User: The target is an acyl carrier protein from Streptomyces: MAVFDPSALLALPHDVSVLRALDVGVRAQILESRLCRTLGRALGVPPAHRIPADRPLRVLGVDSLLALHLKQQLERALRVRTVAHDQLREATLAQLAALLAEEVARPQEAAAAGVAGR

The starting binder is this nanobody: EVQLQASGGGLVQAGGSLRLSCAASGRTIDIYNMAWFRQAPGKEREFVTAILAFGGKTSYTDSVKGRFTISRDNAKNTVYLEMNSLKPEDTAVYYCATGLGLDDDEYFTESDYDYWGQGTQVTVSS

Backbone model:
Amino acid sequence: MAVFDPSALLALPHDVSVLRALDVGVRAQILESRLCRTLGRALGVPPAHRIPADRPLRVLGVDSLLALHLKQQLERALRVRTVAHDQLREATLAQLAALLAEEVARPQEAAAAGVAGR
Amino acid sequence: EVQLQASGGGLVQAGGSLRLSCAASGRTIDIYNMAWFRQAPGKEREFVTAILAFGGKTSYTDSVKGRFTISRDNAKNTVYLEMNSLKPEDTAVYYCATGLGLDDDEYFTESDYDYWGQGTQVTVSS
């Protein structure tokens, strides 16, 4: 199974600090586009075909293991917390992008990696 | 900044109905878990109900199942609690809250929620 590579999200010209400076709607559009491309790659979809952003991830073939990998990689790459992996499977890519766009702008204490800060 | 305004409380006779509202500002609530908690005098605040961000799953504490209904109106950025067949035991300050739900079963406790409303008083007389 292909592993989601979140460094592709951050290797593009938009790192986390650049994303924070953007309007939340623009952040969401950038994140959605990146997620569609990256998830398409992980699922073996050819680049000319777009992953629909309006279908739940479970319908797109994201099982519990892939969802857990996706959650962990997104949290690490974007320095955010996101929903439980089985709840993530119920989200669409558009919804996930909107959530990540909001959470990237959250105060840093909530995003502390590897330590339960709450 | 997310701010939650709970309203709609009041005095009602046992068997009556009441509808609470929780209006959010600062961000859309359609991508977060939303919950109602309540605190009766002299008791700890307790979970009442939640509606999850995705998939529309709802959960209720046993004592309110079949009587209370949580719903969300995304266009108004508002969560509702419809309370029917009210009992004196339902008397409490009701709080709405919003959070991410970081694990699948982490929506029952206060630590699962980052933002809280000020609460609205519900008093059920016999």
């Amino acid at each position: 199974m292909a592993v989601f590579d979140p460094s592709a999200l951050l290797a593009l010209p938009h790192d986390v600090s650049v994303l924070r400076a953007l309007d939340v709607g623009v952040r969401a559009q950038i994140l959605e586009s990146r997620l569609c491309r990256t998830l398409g790659r992980a699922l073996g979809v050819p680049p000319a075909h777009r992953i629909p952003a309006d279908r739940p991830l479970r319908v797109l073939g994201v099982d519990s293991l892939l969802a857990l990998h996706l959650k962990q990689q997104l949290e690490r790459a974007l320095r955010v917390r996101t929903v439980a992996h089985d709840q993530l499977r119920e989200a669409t890519l558009a919804q996930l992008a909107a959530l990540l766009a909001e959470e990237v702008a959250r105060p840093q204490e909530a995003a502390a990696a590897g330590v339960a800060g709450r | 900044e997310v701010q939650l305004q709970a309203s709609g409380g009041g005095l009602v006779q046992a068997g009556g109905s009441l509808r609470l509202s929780c209006a959010a500002s600062g961000r859309t609530i359609d991508i977060y878990n939303m919950a109602w908690f309540r605190q009766a005098p002299g008791k700890e605040r307790e979970f009442v109900t939640a509606i999850l961000a995705f998939g529309g799953k709802t959960s209720y504490t046993d004592s309110v199942k079949g009587r209370f209904t949580i719903s969300r109106d995304n266009a108004k950025n508002t969560v509702y609690l419809e309370m029917n067949s009210l009992k004196p035991e339902d008397t409490a300050v009701y709080y709405c809250a919003t959070g991410l739900g970081l694990d699948d079963d982490e929506y029952f406790t206060e630590s699962d929620y980052d933002y809280w409303g000020q609460g609205t008083q519900v008093t059920v007389s016999s």

Where do they meet?

Expert: The site is mostly helical, running from target Arg81 to Glu109. It combines nonpolar residues such as Val83 and Leu99 with acidic Glu102 and Glu103 and basic Arg106. All three nanobody binding loops, CDR1 to CDR3, reach it. Numbering is sequential along each chain and follows no antibody scheme. The structures are computed, so every effect on binding is a prediction rather than a measurement. Each candidate is compared with the template, meaning the best design so far.

User: How would you describe the impact of Asp114 to Glu on binding?

Expert: Negative, the prediction says. In CDR3, Asp114 rests against target Arg106 and forms a salt bridge with it. The longer Glu keeps the bridge but loses the close fit, which may outweigh a new bridge from binder Arg27 to target Glu103.

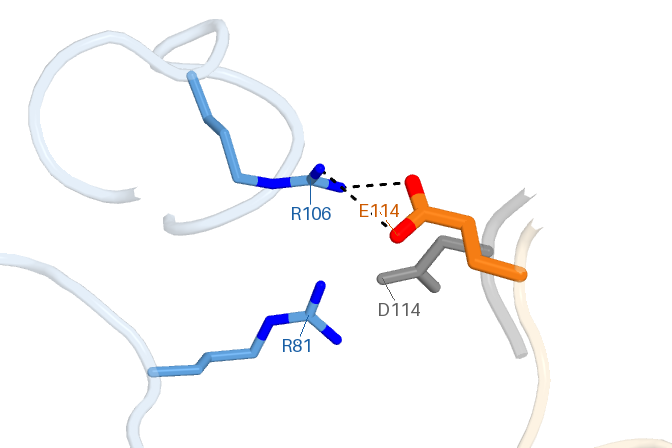
Asp114 to Glu near target Arg81 and Arg106, with the old side chain gray, the new one orange and target residues blue. The close-ups each come from a single predicted structure, whose polar contacts are dashed; the discussion ignores those that don't recur across predictions.

User: Does Tyr32 to Leu improve affinity?

Expert: No, predicted affinity drops sharply. This CDR1 tyrosine lies against target Leu99 and hydrogen-bonds to target Glu103. Leucine has neither ring nor hydroxyl, a plausible cause, but the candidate cannot be placed reliably on the target.

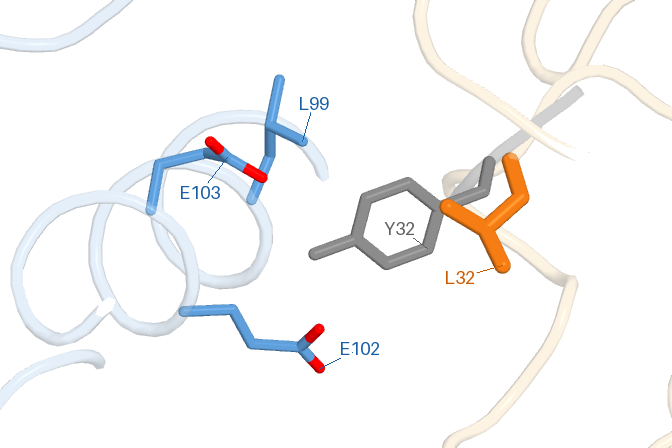
Tyr32 to Leu, with target Leu99, Glu102 and Glu103.

User: I only have budget for replacements that improve binding. Does Asp103 to Asn qualify?

Expert: It doesn't; predicted binding is about flat. Binder Asp103, in CDR3, only grazes target Ala84, and Asn just brushes target Arg118. The nanobody shifts, costing its Tyr32 both contacts while its Asp30 gains a backbone hydrogen bond to target Gln95. These changes may offset each other.

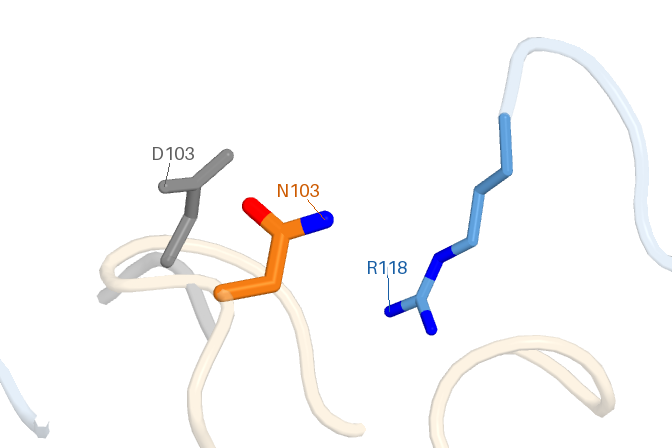
Asp103 to Asn near target Arg118, with the old binder laid onto the new pose.

User: What is the impact of Asp104 to Gln?

Expert: Negligible, going by the prediction. Asp104 in CDR3 touches target Ala84 and Asp86, putting two negative charges close together. Gln removes that repulsion but also most of the contact, perhaps an even trade.

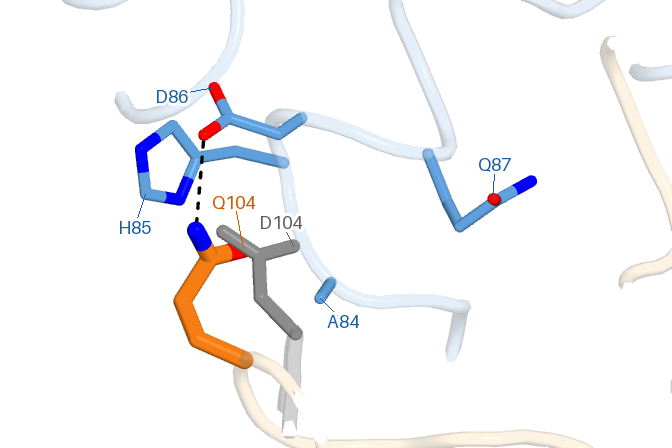
Asp104 to Gln, with target Ala84, His85, Asp86 and Gln87.

User: Can you tell me whether Phe54 to Val improves affinity?

Expert: No, computed affinity falls steeply. Phe54 in CDR2 nestles among target Val83, Gln87, Glu90, Ala91, Gln95 and Leu99, with a backbone hydrogen bond to Gln87. Valine yields no trustworthy arrangement of the complex, possibly because it is too small to fill that space.

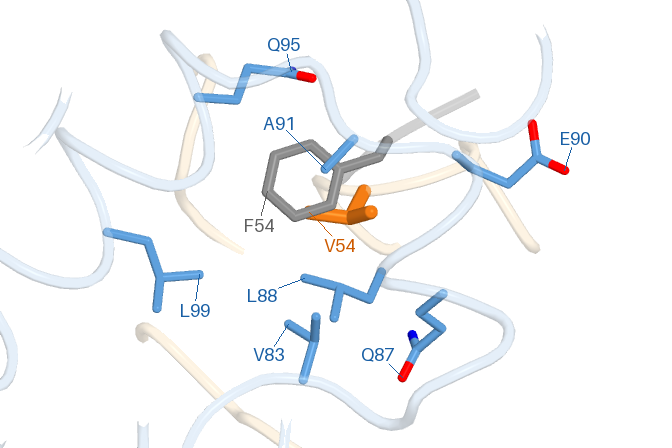
Phe54 to Val, with target Val83, Gln87, Glu90, Ala91, Gln95 and Leu99.

User: Does Ile31 to Thr earn a place in my budget?

Expert: It doesn't; modelled binding goes down. Ile31 in CDR1 covers target Ala98 and Leu99, whereas Thr meets target Gln95 and Leu99. A smaller, more polar side chain probably suits this nonpolar patch less, even though binder Arg27 and Thr28 gain polar contacts.

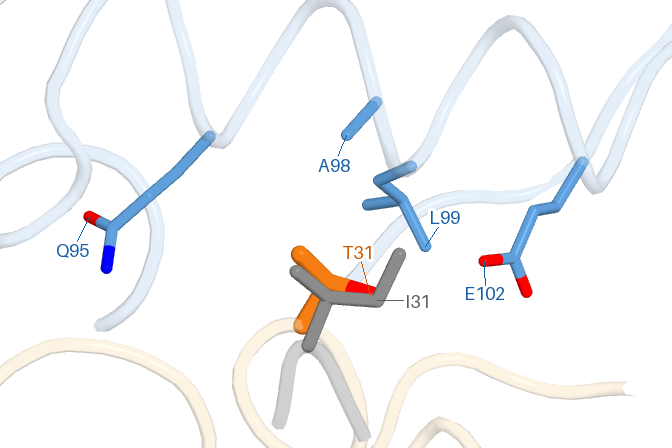
Ile31 to Thr, with target Gln95, Ala98 and Leu99.

User: How would you describe the effect of Tyr32 to His?

Expert: Negative, as predicted. Histidine still leans on target Leu99 but lacks the hydrogen bond to target Glu103, which may explain the decline. Elsewhere, binder Leu52 leaves target Gln87, and binder Thr28 gains a hydrogen bond to target Glu102.

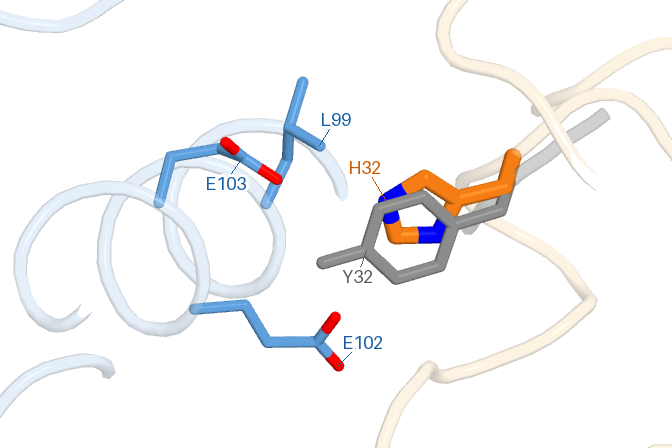
Tyr32 to His, with target Leu99, Glu102 and Glu103.

User: Does Phe54 to Leu raise affinity?

Expert: No, a large drop is expected. This candidate has no dependable placement, so its contacts are unknown. Leucine is nonpolar and larger than valine, which suggests that the hollow between target Val83 and Gln95 needs more than a greasy side chain.

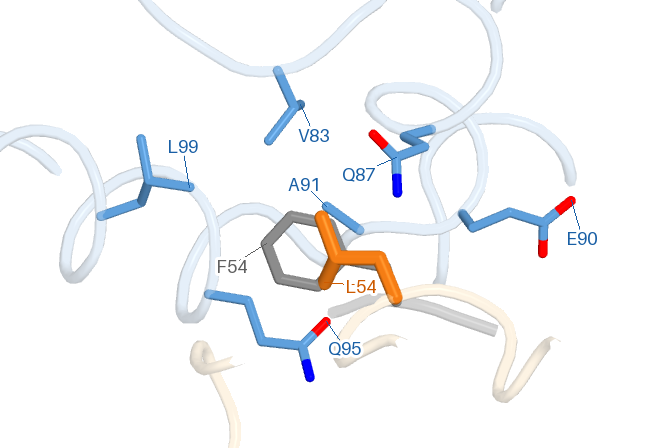
Phe54 to Leu, with target Val83, Gln87, Ala91 and Gln95.

User: Does Leu100 to Asp qualify as an improvement?

Expert: It doesn't; predicted binding goes down. Leu100 in CDR3 sits against target Arg81, Leu99 and Glu103. Asp instead forms salt bridges with target Arg106 and Arg118, and CDR1 gains hydrogen bonds. However, binder Gly101 loses its backbone hydrogen bond to target Ala84, and binder Leu52 parts from target Gln87. The new bonds apparently fail to repay those losses.

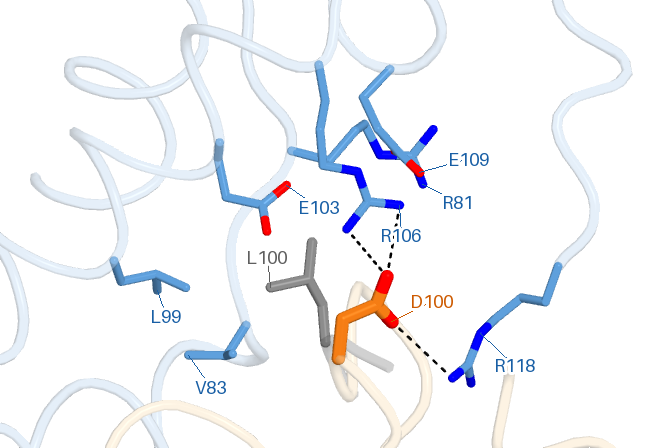
Leu100 to Asp, with target Arg81, Leu99, Glu103, Arg106 and Arg118.

User: What impact does Leu100 to Arg have?

Expert: Positive, according to the prediction. Arg gives up leucine's contact with target Leu99, but forms a salt bridge with target Glu103 and a hydrogen bond to the backbone of target Arg81. It also lies along target Arg106, despite their like charges. Its reach and positive tip probably suit this spot. Binder Thr28 gains a hydrogen bond and binder Leu52 loses its contact. This candidate becomes the template.

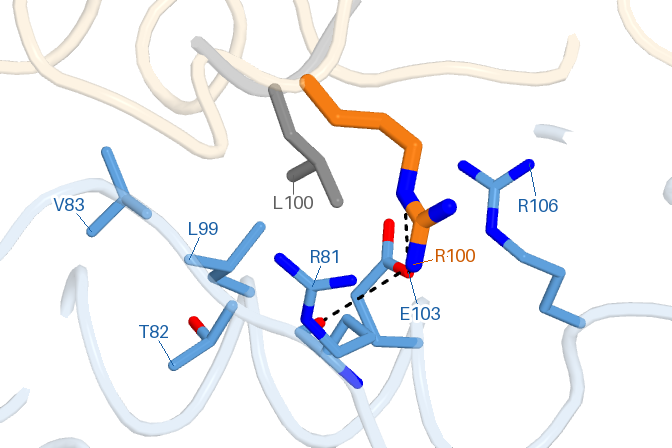
Leu100 to Arg, with target Arg81, Leu99, Glu103 and Arg106.

User: On that template, does Tyr32 to Phe improve affinity?

Expert: No, computed affinity drops. Phe stays against target Leu99 but no longer touches or hydrogen-bonds to target Glu103. Only the hydroxyl is removed, so that group seems to matter, in line with the histidine result.

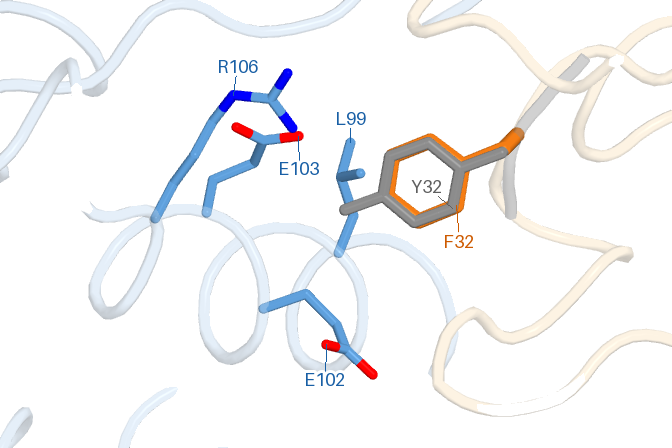
Tyr32 to Phe, with target Leu99, Glu102 and Glu103.

User: Is Asp114 to Arg worth my budget?

Expert: It isn't; binding is expected to weaken. The salt bridge to target Arg106 gives way to two neighboring positive charges, which likely repel. Binder Arg100 also loses contact with that arginine.

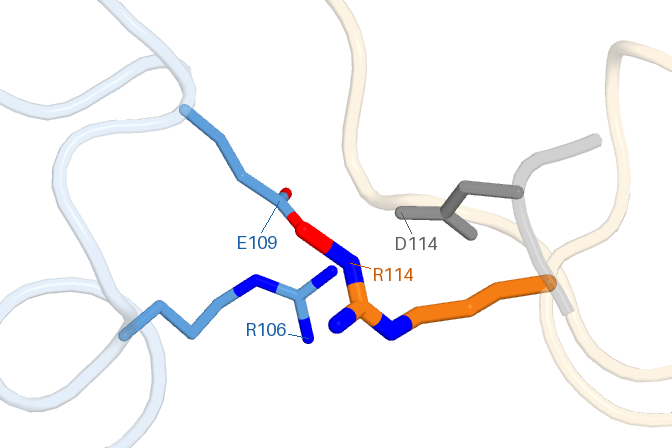
Asp114 to Arg, with target Arg106 and Glu109.

User: How would you describe the impact of Asp114 to Glu on the current template?

Expert: Positive, the prediction says. Both Asp and Glu form a salt bridge with target Arg106, so the contacts don't explain the gain. The same replacement fares worse alongside binder Leu100, so its value appears to depend on Arg100, which touches the same target arginine. The template now carries Arg100 and Glu114.

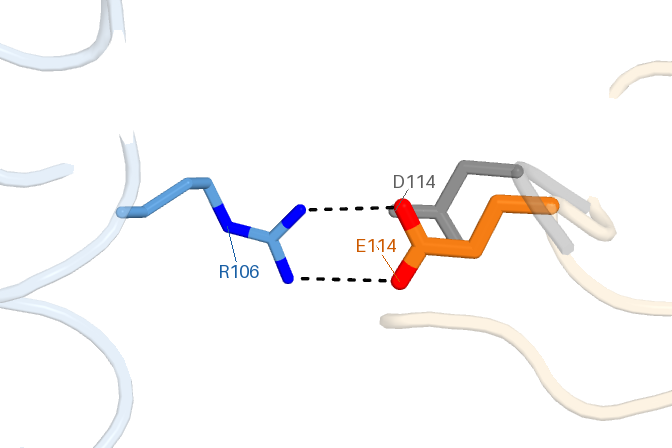
Asp114 to Glu, with target Arg106.

User: Does Arg27 to Glu improve affinity?

Expert: No, modelled affinity drops greatly. In the template, this CDR1 arginine sits near target Arg106, a like charge. Glu presses against target Glu102, another like charge, and binder Tyr32 loses its hold on target Leu99 and Glu103. Repulsion may be unsettling the loop.

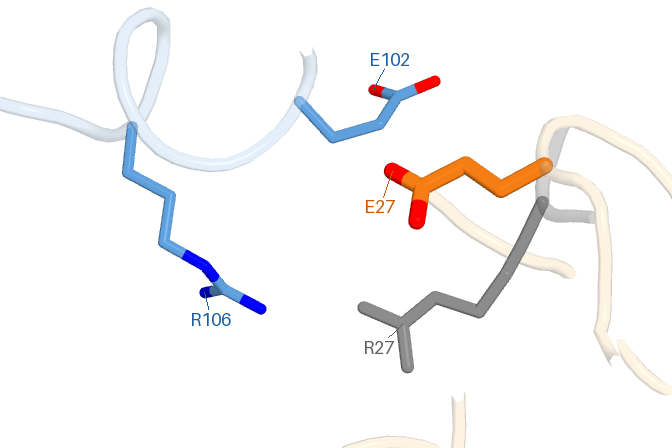
Arg27 to Glu, with target Glu102 and Arg106.

User: Does Arg100 to Tyr qualify for the budget?

Expert: It doesn't; predicted binding goes far down. In this template, Arg100 forms salt bridges with target Glu103 and Glu109. Tyr touches target Val83 and Glu103 and hydrogen-bonds to the backbone of target Arg81, but a neutral ring cannot replace the bridges, which probably accounts for the loss.

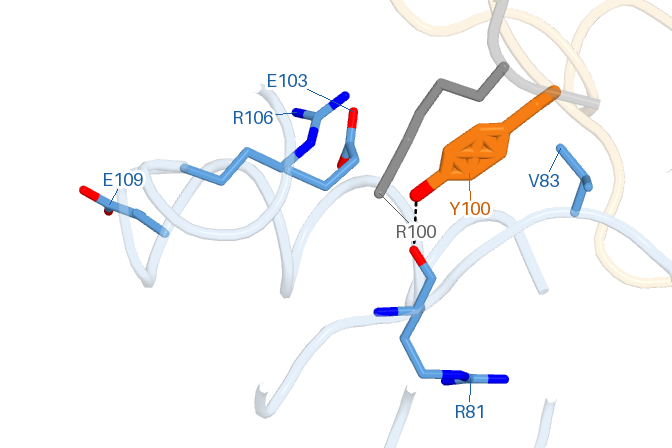
Arg100 to Tyr, with target Arg81, Val83, Glu103 and Glu109.

User: What is the effect of Phe54 to Ile?

Expert: Strongly negative, in the prediction. The template's ring fits among target Val83, Gln87, Glu90, Ala91 and Gln95, while Ile leaves the nanobody's position uncertain. As with Val and Leu, a branched side chain seems a poor substitute for a broad, flat ring.

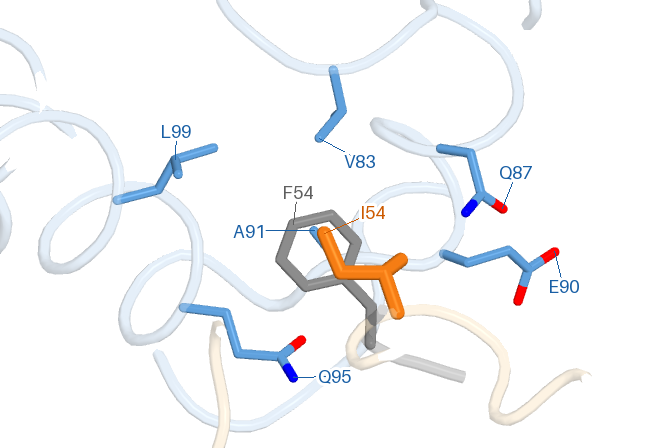
Phe54 to Ile, with target Val83, Gln87, Glu90, Ala91 and Gln95.

User: Which design comes out best overall?

Expert: The one carrying Leu100 to Arg and Asp114 to Glu: EVQLQASGGGLVQAGGSLRLSCAASGRTIDIYNMAWFRQAPGKEREFVTAILAFGGKTSYTDSVKGRFTISRDNAKNTVYLEMNSLKPEDTAVYYCATGRGLDDDEYFTESDYEYWGQGTQVTVSS

It is predicted to bind far better than the starting nanobody, with moderate confidence in the modelled interface.

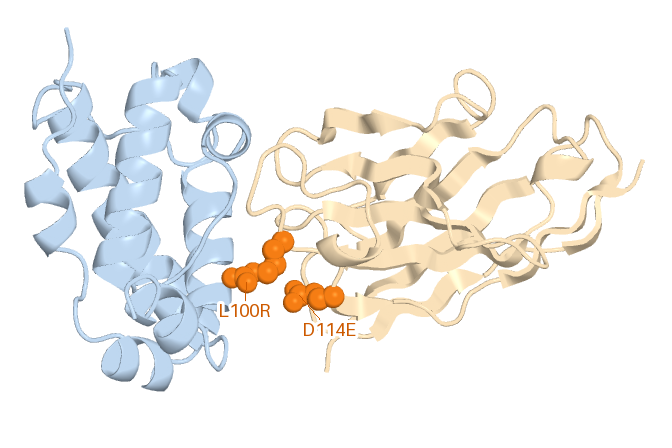
The whole final complex, with the target pale blue, the binder pale orange and the replaced side chains, Arg100 and Glu114, as orange spheres.

User: What does this target want from a binder?

Expert: The predictions favor a close nonpolar fit flanked by matched charges. On the binder, that means Phe54 in the hollow around target Val83 and Ala91, and nonpolar Ile31 over target Ala98 and Leu99. Binder Tyr32 supplies both a ring for target Leu99 and a hydroxyl for target Glu103.

In CDR3, they favor a long, positive Arg100 reaching target Glu103 and Glu109, and an acid at 114 facing target Arg106, with Glu preferred only once Arg100 is present. Binder Gly101 adds a backbone hydrogen bond to target Ala84. Binder positions 103 and 104 accept the neutral amides tried with little change.

They disfavor branched aliphatic side chains at binder position 54, Thr at 31, and Leu, His or Phe at 32. They also argue against Asp or Tyr at 100 and against reversing the charge at 27 or 114.